Our target is the bromodomain of human BAZ1A: GGVHELSAFEQLVVELVRHDDSWPFLKLVSKIQVPDYYDIIKKPIALNIIREKVNKCEYKLASEFIDDIELMFSNCFEYNPRNTSEAKAGTRLQAFFHIQAQKL

We start from this antibody Fv: VH: QVQLQESGPGLVKPSQTLSLTCTVSGGSIDSGYSWHWIRQHPGKGLEWIGSIYYSGRTDYNPSLKSLVTISADTSKNQFSLKLSSVTAADTAVYYCARGPYTSDHYYMDVWGQGTTVTVSS VL: DIQMTQSPSSVSASVGDRVTITCKASQSISSWVAWYQQKPGKAPEPLIYSASYLYSGVPSRFSGSGSGTDFTLTISSLQPEDFATYYCQQANSFPLTFGQGTKLEIK

This is the structural model for those sequences.
């Protein structure tokens, strides 16, 4: 990853955060509010964590960055039934992400 | 990049269990993707057999559901197919594949090379 | 189960020709269609997802369109490496199903 690649990761994360359907993904799910979440989801991740990893240059390959974002969506689909607002938001944001990821 | 490779016996006798393994390299089987088995019959088309997700959940083609088991071994970075009580109709090229995990919209973005299985006496 | 019907079953064309392959779903599948290219003795390779989006590395001469039940794959100027069998796949609901294929042959 050169300077242009790191800027592309940052721009993509910013686009995801600004999207109307980002609300389930901005920060980690609260264990207090959702007590069983961490019994089901073993590799939690959220946009604020991914953005911090980009800022710290922790992604060596574009594939590592893509995998973290895909994991974020997969956790949503694993925990939430498909008819929930969270799953529907995830479906729309993931579709948007797949389009934006073509630019990487 | 991620690569998938099928392995298993090429010849299986009728009524036996077909057992295949897909080895994943350049990525992790528990990285939040869907993992699929698809087969291609001679002179026909492609048939989805089933899927396993990073969480261990599975979905199977209803036409095969009592006969098929898909499982994963994270320590070996592999997922496997078992198909019981095979007949000549199960002769096909078997592929493993990967795609993004979604709520119900699955595309296969990486495919293995395929392995030919013949069911014959 | 959703049946995917491709047409034509085969097409013979020359380098430089424009080729269109169609795929019809037995019920509405929104835009949840993928297209794959398969050369003899090789695995299918992804071309298009969600009816119209090209995977990275797929040449721009390939395009997809459609929604609902009728979908097309178009190759705007056929190249020698495009002679292959093409499959559509619905991704709308389980079981996932594929079209029967369209073999594109050199004229």
């Amino acid at each position: 990853g050169g300077v242009h690649e790191l800027s592309a990761f940052e721009q993509l994360v910013v686009e995801l955060v600004r999207h109307d359907d980002s609300w389930p993904f901005l920060k980690l799910v609260s264990k207090i509010q959702v007590p069983d979440y961490y019994d089901i989801i073993k590799k939690p991740i959220a946009l604020n964590i991914i953005r911090e990893k980009v800022n710290k240059c922790e992604y060596k390959l574009a594939s590592e960055f893509i995998d973290d974002i895909e994991l974020m969506f997969s956790n949503c689909f694993e925990y939430n039934p498909r008819n929930t607002s969270e799953a529907k938001a995830g479906t729309r944001l993931q579709a948007f992400f797949h389009i934006q990821a073509q630019k990487l | 990049q991620v690569q998938l490779q099928e392995s298993g016996p090429g010849l299986v006798k009728p009524s036996q269990t077909l057992s295949l393994t897909c080895t994943v390299s350049g990525g992790s089987i528990d990285s939040g993707y869907s993992w699929h088995w698809i087969r291609q019959h001679p002179g026909k088309g492609l048939e989805w057999i089933g899927s396993i997700y990073y969480s261990g959940r599975t979905d199977y083609n209803p036409s095969l559901k009592s006969l098929v088991t898909i499982s994963a071994d994270t320590s070996k970075n592999q997922f496997s197919l078992k198909l019981s009580s095979v007949t000549a109709a199960d002769t096909a090229v078997y592929y493993c594949a990967r795609g993004p995990y979604t709520s119900d919209h699955y595309y296969m973005d990486v495919w293995g090379q395929g392995t030919t299985v013949t069911v014959s006496s | 189960d959703i049946q995917m019907t491709q047409s034509p079953s085969s097409v013979s064309a020359s380098v430089g020709d424009r080729v269109t392959i169609t795929c019809k779903a037995s019920q509405s599948i929104s835009s949840w269609v993928a297209w794959y290219q398969q050369k003899p003795g090789k695995a299918p390779e992804p071309l298009i997802y969600s009816a119209s989006y090209l995977y990275s590395g797929v040449p721009s001469r390939f395009s997809g369109s459609g929604s609902g039940t009728d979908f097309t794959l178009t190759i705007s100027s056929l190249q020698p490496e495009d002679f292959a069998t093409y499959y559509c796949q619905q991704a709308n609901s389980f079981p996932l199903t594929f079209g029967q294929g369209t073999k594109l042959e050199i004229k």

The site is largely helical. Heavy CDR-H1 meets target K43 and the acidic D67 and E70, while CDR-H2 surrounds L71, S74, N75 and E78. CDR-H3 reaches F77, T91, Q94 and H98, and the light chain covers H98, I99 and Q102.

Antibody residues are marked heavy or light and numbered sequentially along each chain; unmarked residues are the target's. Every structure and outcome here comes from evaluating computer-generated interfaces, rather than from measurement. Each trial modifies the template, our best design so far.

## Trial 1

Heavy Y53H/Y54H with light W32Y ranks about level with the template. Heavy H53 gains a hydrogen bond to S74, but heavy H54 gives up the tyrosine's packing against L71, S74 and E78 and its hydrogen bonds to S74 and N75. Heavy S55 and heavy R57 also lose their polar links to E78. New CDR-H3 packing on E70 and R82 may help compensate. We keep the starting design.

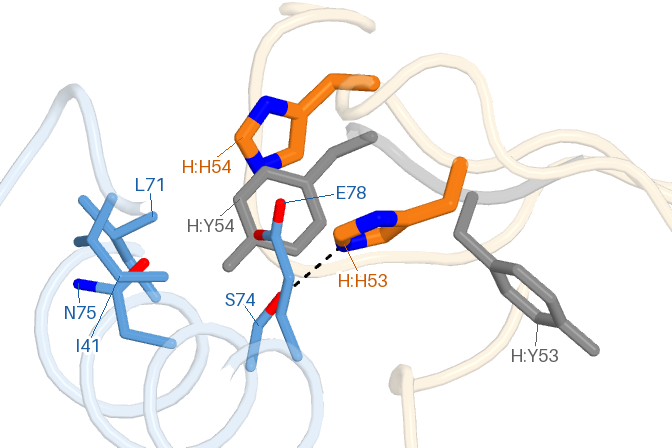
Heavy Y53H/Y54H near target L71, S74, N75 and E78, with old side chains gray, new ones orange and target residues blue. Throughout, dashed lines are the polar contacts of just the one model drawn; the text goes by what most predictions agree on, which may be fewer bonds.

## Trial 2

Heavy H105Q with light W32Y ranks slightly lower. The histidine only grazes T91, and the glutamine finds no lasting partner, nor does either ring at light 32. These contacts explain little, and the template stays.

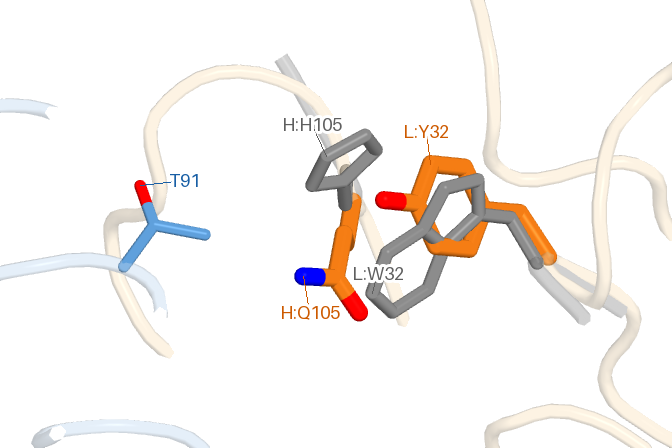
Heavy H105Q and light W32Y, with target T91.

## Trial 3

Heavy S31Y/S34T/D59S with light W32Y is predicted to strengthen binding. Where heavy S31 merely brushes K43 and D67, tyrosine lies against K43, D67, D68 and L71 and hydrogen-bonds to D68. A broad ring with a hydroxyl tip suits this mix of hydrocarbon and charge. The other substituted residues make no persistent contact, so heavy Y31 is the likeliest contributor, though it is not tested alone. All four substitutions enter the template.

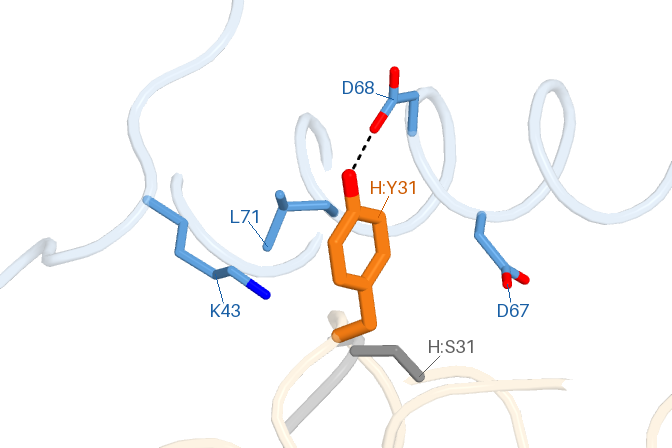
Heavy S31Y beside target K43, D67, D68 and L71.

## Trial 4

For heavy S59D with light V33L, the predicted effect is neutral. Neither position engages the target before or after. Elsewhere, heavy R57 settles against E78, while light Y49 loses its hydrogen bond to Q102. We adopt neither substitution.

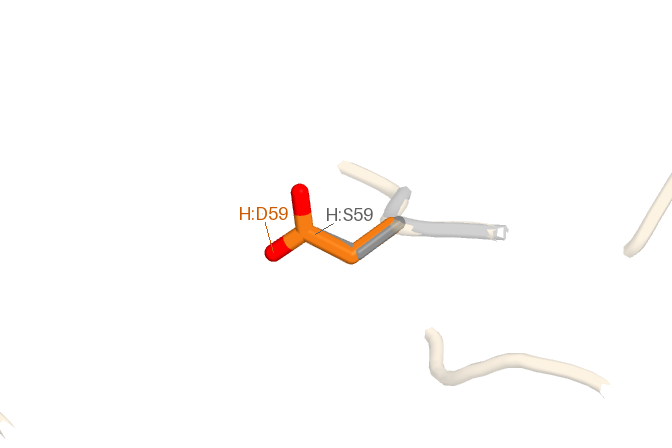
Heavy S59D, with no target residue close enough to draw.

## Trial 5

Heavy D30E with light Y53T is predicted to weaken binding. The longer glutamate keeps the salt bridge to K43 and now rests against it, but neighbouring heavy Y31 loses its hold on K43 and D68. Meanwhile, threonine at light 53 no longer covers the hydrophobic I99. Either disturbance could be responsible, and we leave both substitutions behind.

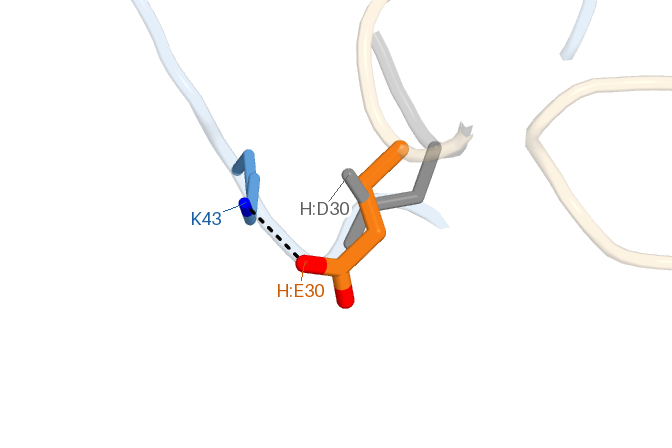
Heavy D30E beside target K43.

## Trial 6

Heavy Y101S with light Y53F leaves the ranking essentially unchanged. Serine retains the S74 contact and the backbone hydrogen bond to Q94, but lets go of F77 and E78. New packing by heavy R57 and heavy P100 may offset that. Light F53 still covers I99, suggesting that this contact needs no hydroxyl. The template stands.

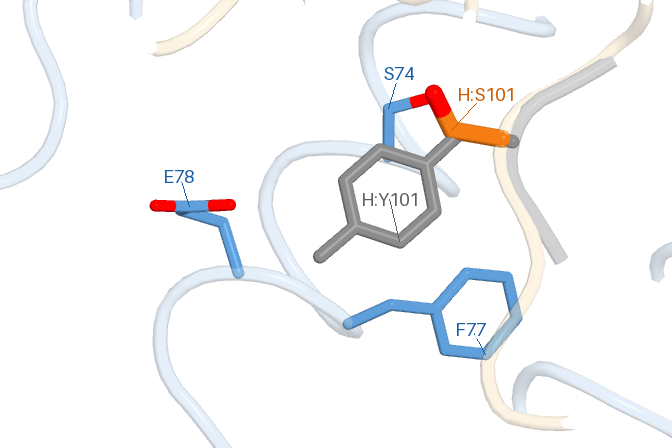
Heavy Y101S with target S74, F77 and E78.

## Trial 7

Heavy S59E with light N92D ranks about the same. Neither new carboxylate finds a target partner. Gains elsewhere, including a backbone hydrogen bond from heavy S103 to R82, accompany the loss of light Y53 packing on I99. Neither substitution is kept.

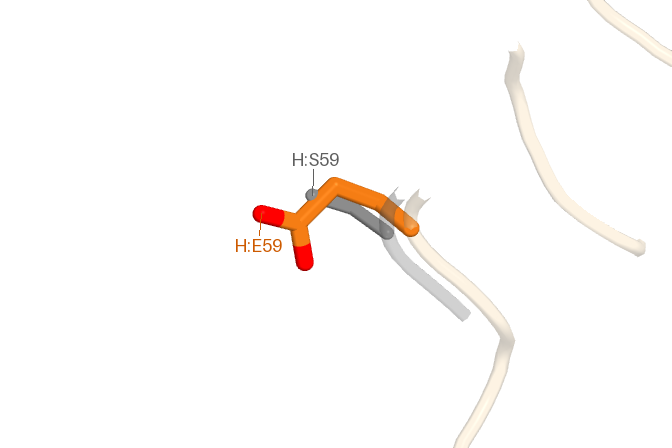
Heavy S59E, with no target residue in drawing range.

## Trial 8

With heavy S59D/H105N, the predicted effect is positive. Neither position holds the target directly, before or after, but heavy Y107 gains a hydrogen bond to H98. Since heavy S59D is also part of the neutral trial 4, we might infer that the asparagine helps arrange CDR-H3. This becomes the template, with the original aspartate back at heavy 59.

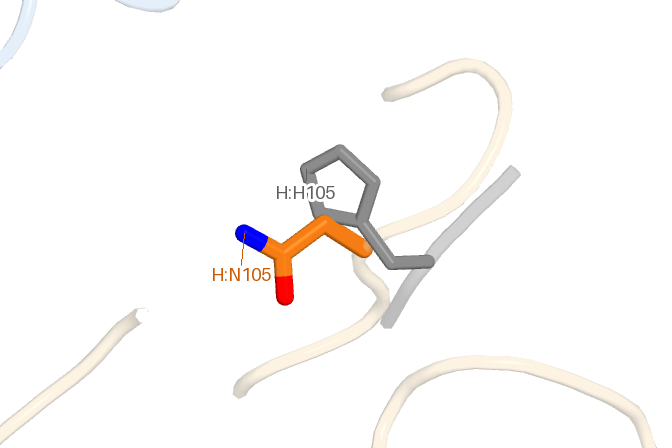
Heavy H105N, with no target residue near enough to show.

## Trial 9

Heavy I29V/N105H probably ranks lower. Heavy 29 stays out of contact, the restored histidine just skims T91, and the bond from heavy Y107 to H98 disappears. That fits an indirect role for the asparagine, although the outcome is uncertain. We keep the template.

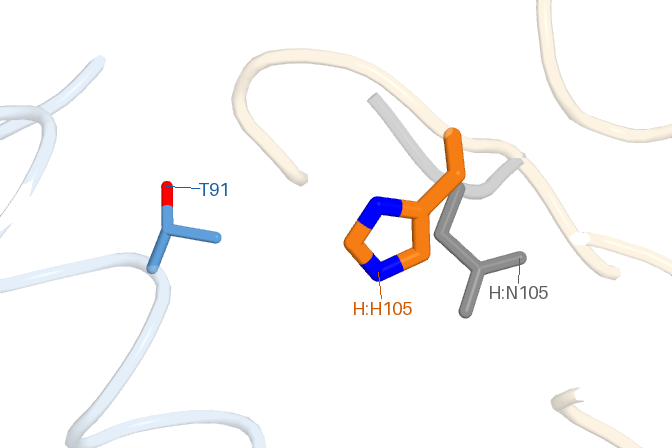
Heavy N105H near target T91.

## Trial 10

Heavy S28N/D59E/N105H has a slightly negative predicted effect. None of these residues, old or new, makes a stable contact. Once again, though, histidine at heavy 105 coincides with heavy Y107 losing its bond to H98. Nothing carries forward.

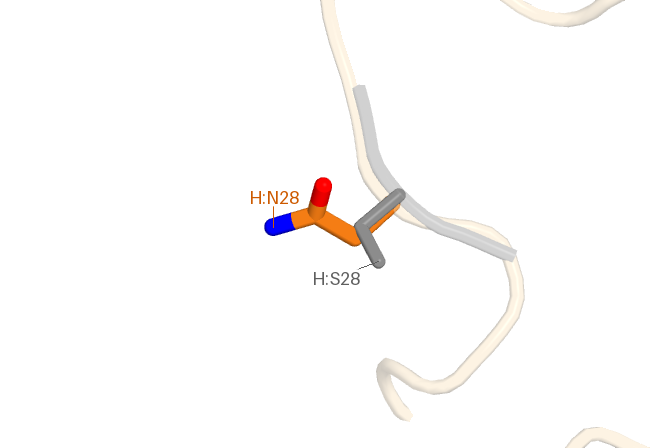
Heavy S28N, with no target residue close enough to appear.

## Trial 11

Heavy Y53R/D59E/N105H is predicted to weaken binding slightly. Arginine might seem a natural partner for E78, which heavy Y53 does not engage, but it makes only a glancing contact and no salt bridge. The hydrogen bond from heavy Y107 to H98 is lost, as in each return to histidine, making heavy N105H the common suspect. The template holds.

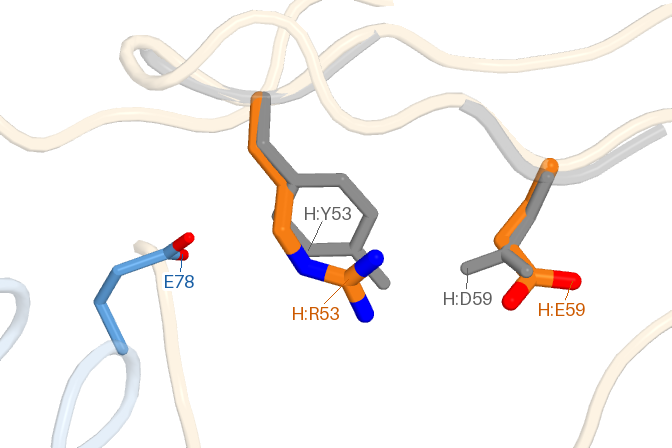
Heavy Y53R/D59E, with target E78.

## Trial 12

Heavy D59E/S103G with light S31D makes little predicted difference. Without a side chain, heavy 103 loses its F77 packing and T91 hydrogen bond, while its backbone bonds to R82. Heavy Y31 loses its bond to D68, but added contacts around E78 may balance the losses. The new acidic residues find no partners, and we retain the template.

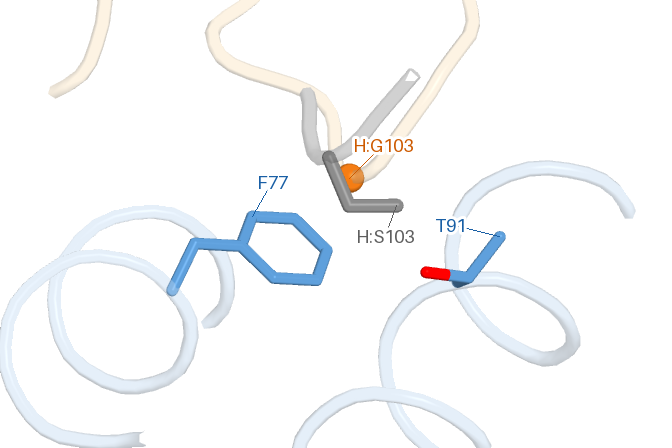
Heavy S103G beside target F77 and T91.

## Trial 13

Heavy G27H ranks higher. Glycine offers the target no lasting contact, whereas histidine leans against D67 and hydrogen-bonds to it, a good pairing of a ring donor with a carboxylate. Heavy Y31 yields its own packing on D67, while heavy Y33 gains a backbone bond to S74, and packing grows at E78 and Q102. Here we can credit a single substitution, and it joins the template.

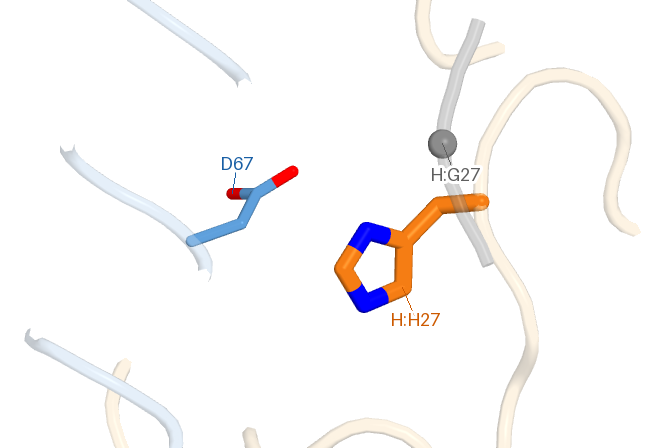
Heavy G27H beside target D67.

## Trial 14

For light Y32H, predicted binding is about unchanged. Neither ring engages the target. Heavy R57 loses its packing on E78 and heavy S103 its backbone bond to R82, apparently at little cost. Tyrosine stays.

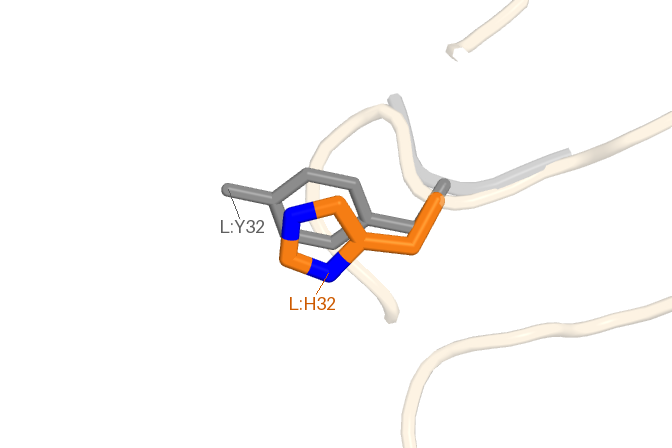
Light Y32H, with no target residue within drawing distance.

## Trial 15

Heavy D59E/S103T with light S50Y ranks alongside the template. Threonine preserves the serine's contacts with F77, R82 and T91 and, with its extra methyl group, adds packing on R82. The other substituted positions remain out of contact, and some packing on E78 and Q94 slips away, perhaps cancelling the gain. These substitutions are not adopted.

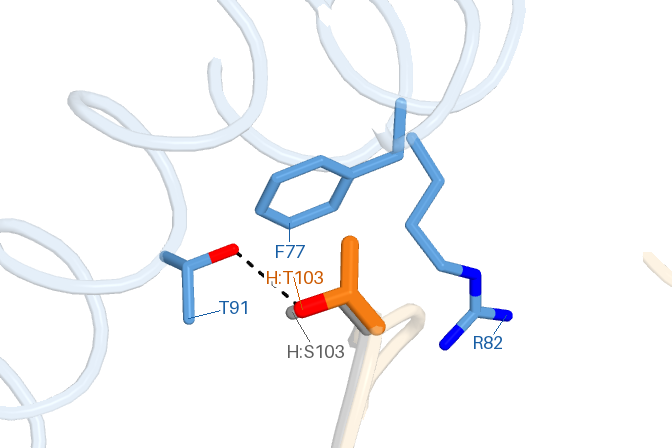
Heavy S103T among target F77, R82 and T91.

## What the target favors

The best design comes from trial 13 and carries heavy G27H/S31Y/S34T/H105N with light W32Y. It ranks far higher than the start, and its interface is predicted with confidence.

Its sequence is: VH: QVQLQESGPGLVKPSQTLSLTCTVSGHSIDYGYTWHWIRQHPGKGLEWIGSIYYSGRTDYNPSLKSLVTISADTSKNQFSLKLSSVTAADTAVYYCARGPYTSDNYYMDVWGQGTTVTVSS VL: DIQMTQSPSSVSASVGDRVTITCKASQSISSYVAWYQQKPGKAPEPLIYSASYLYSGVPSRFSGSGSGTDFTLTISSLQPEDFATYYCQQANSFPLTFGQGTKLEIK

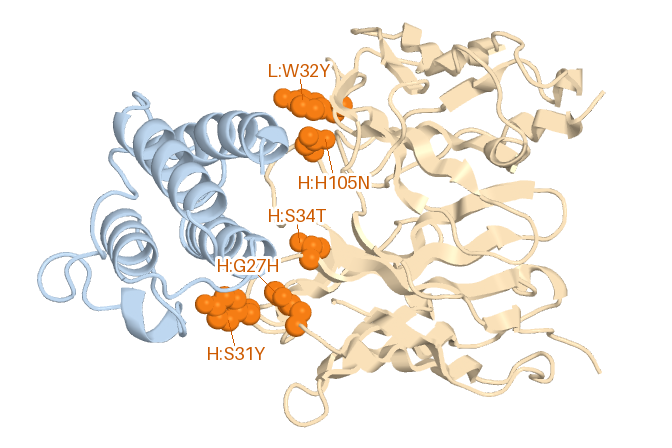
The final complex, with the target pale blue, the binder pale orange and side chains that differ from the start as orange spheres.

The predictions favor rings that can donate hydrogen bonds to the acidic D67 and D68: histidine at heavy 27 and, less certainly, tyrosine at heavy 31. They also appear to favor asparagine at heavy 105, perhaps because it helps heavy Y107 meet H98.

Around these, the modelled interface rests on salt bridges from heavy D30 to K43 and heavy R57 to E78, with tyrosines at heavy 33, 54 and 101 and light 49 and 53 spread across the helices. Heavy 54 and 101 accept smaller residues in the combinations tried, and heavy 103 accommodates glycine, serine or threonine.

Extra acidic residues away from the contact surface bring no predicted benefit. The predictions argue against histidine or glutamine at heavy 105, and against lengthening heavy D30 while removing the ring at light 53.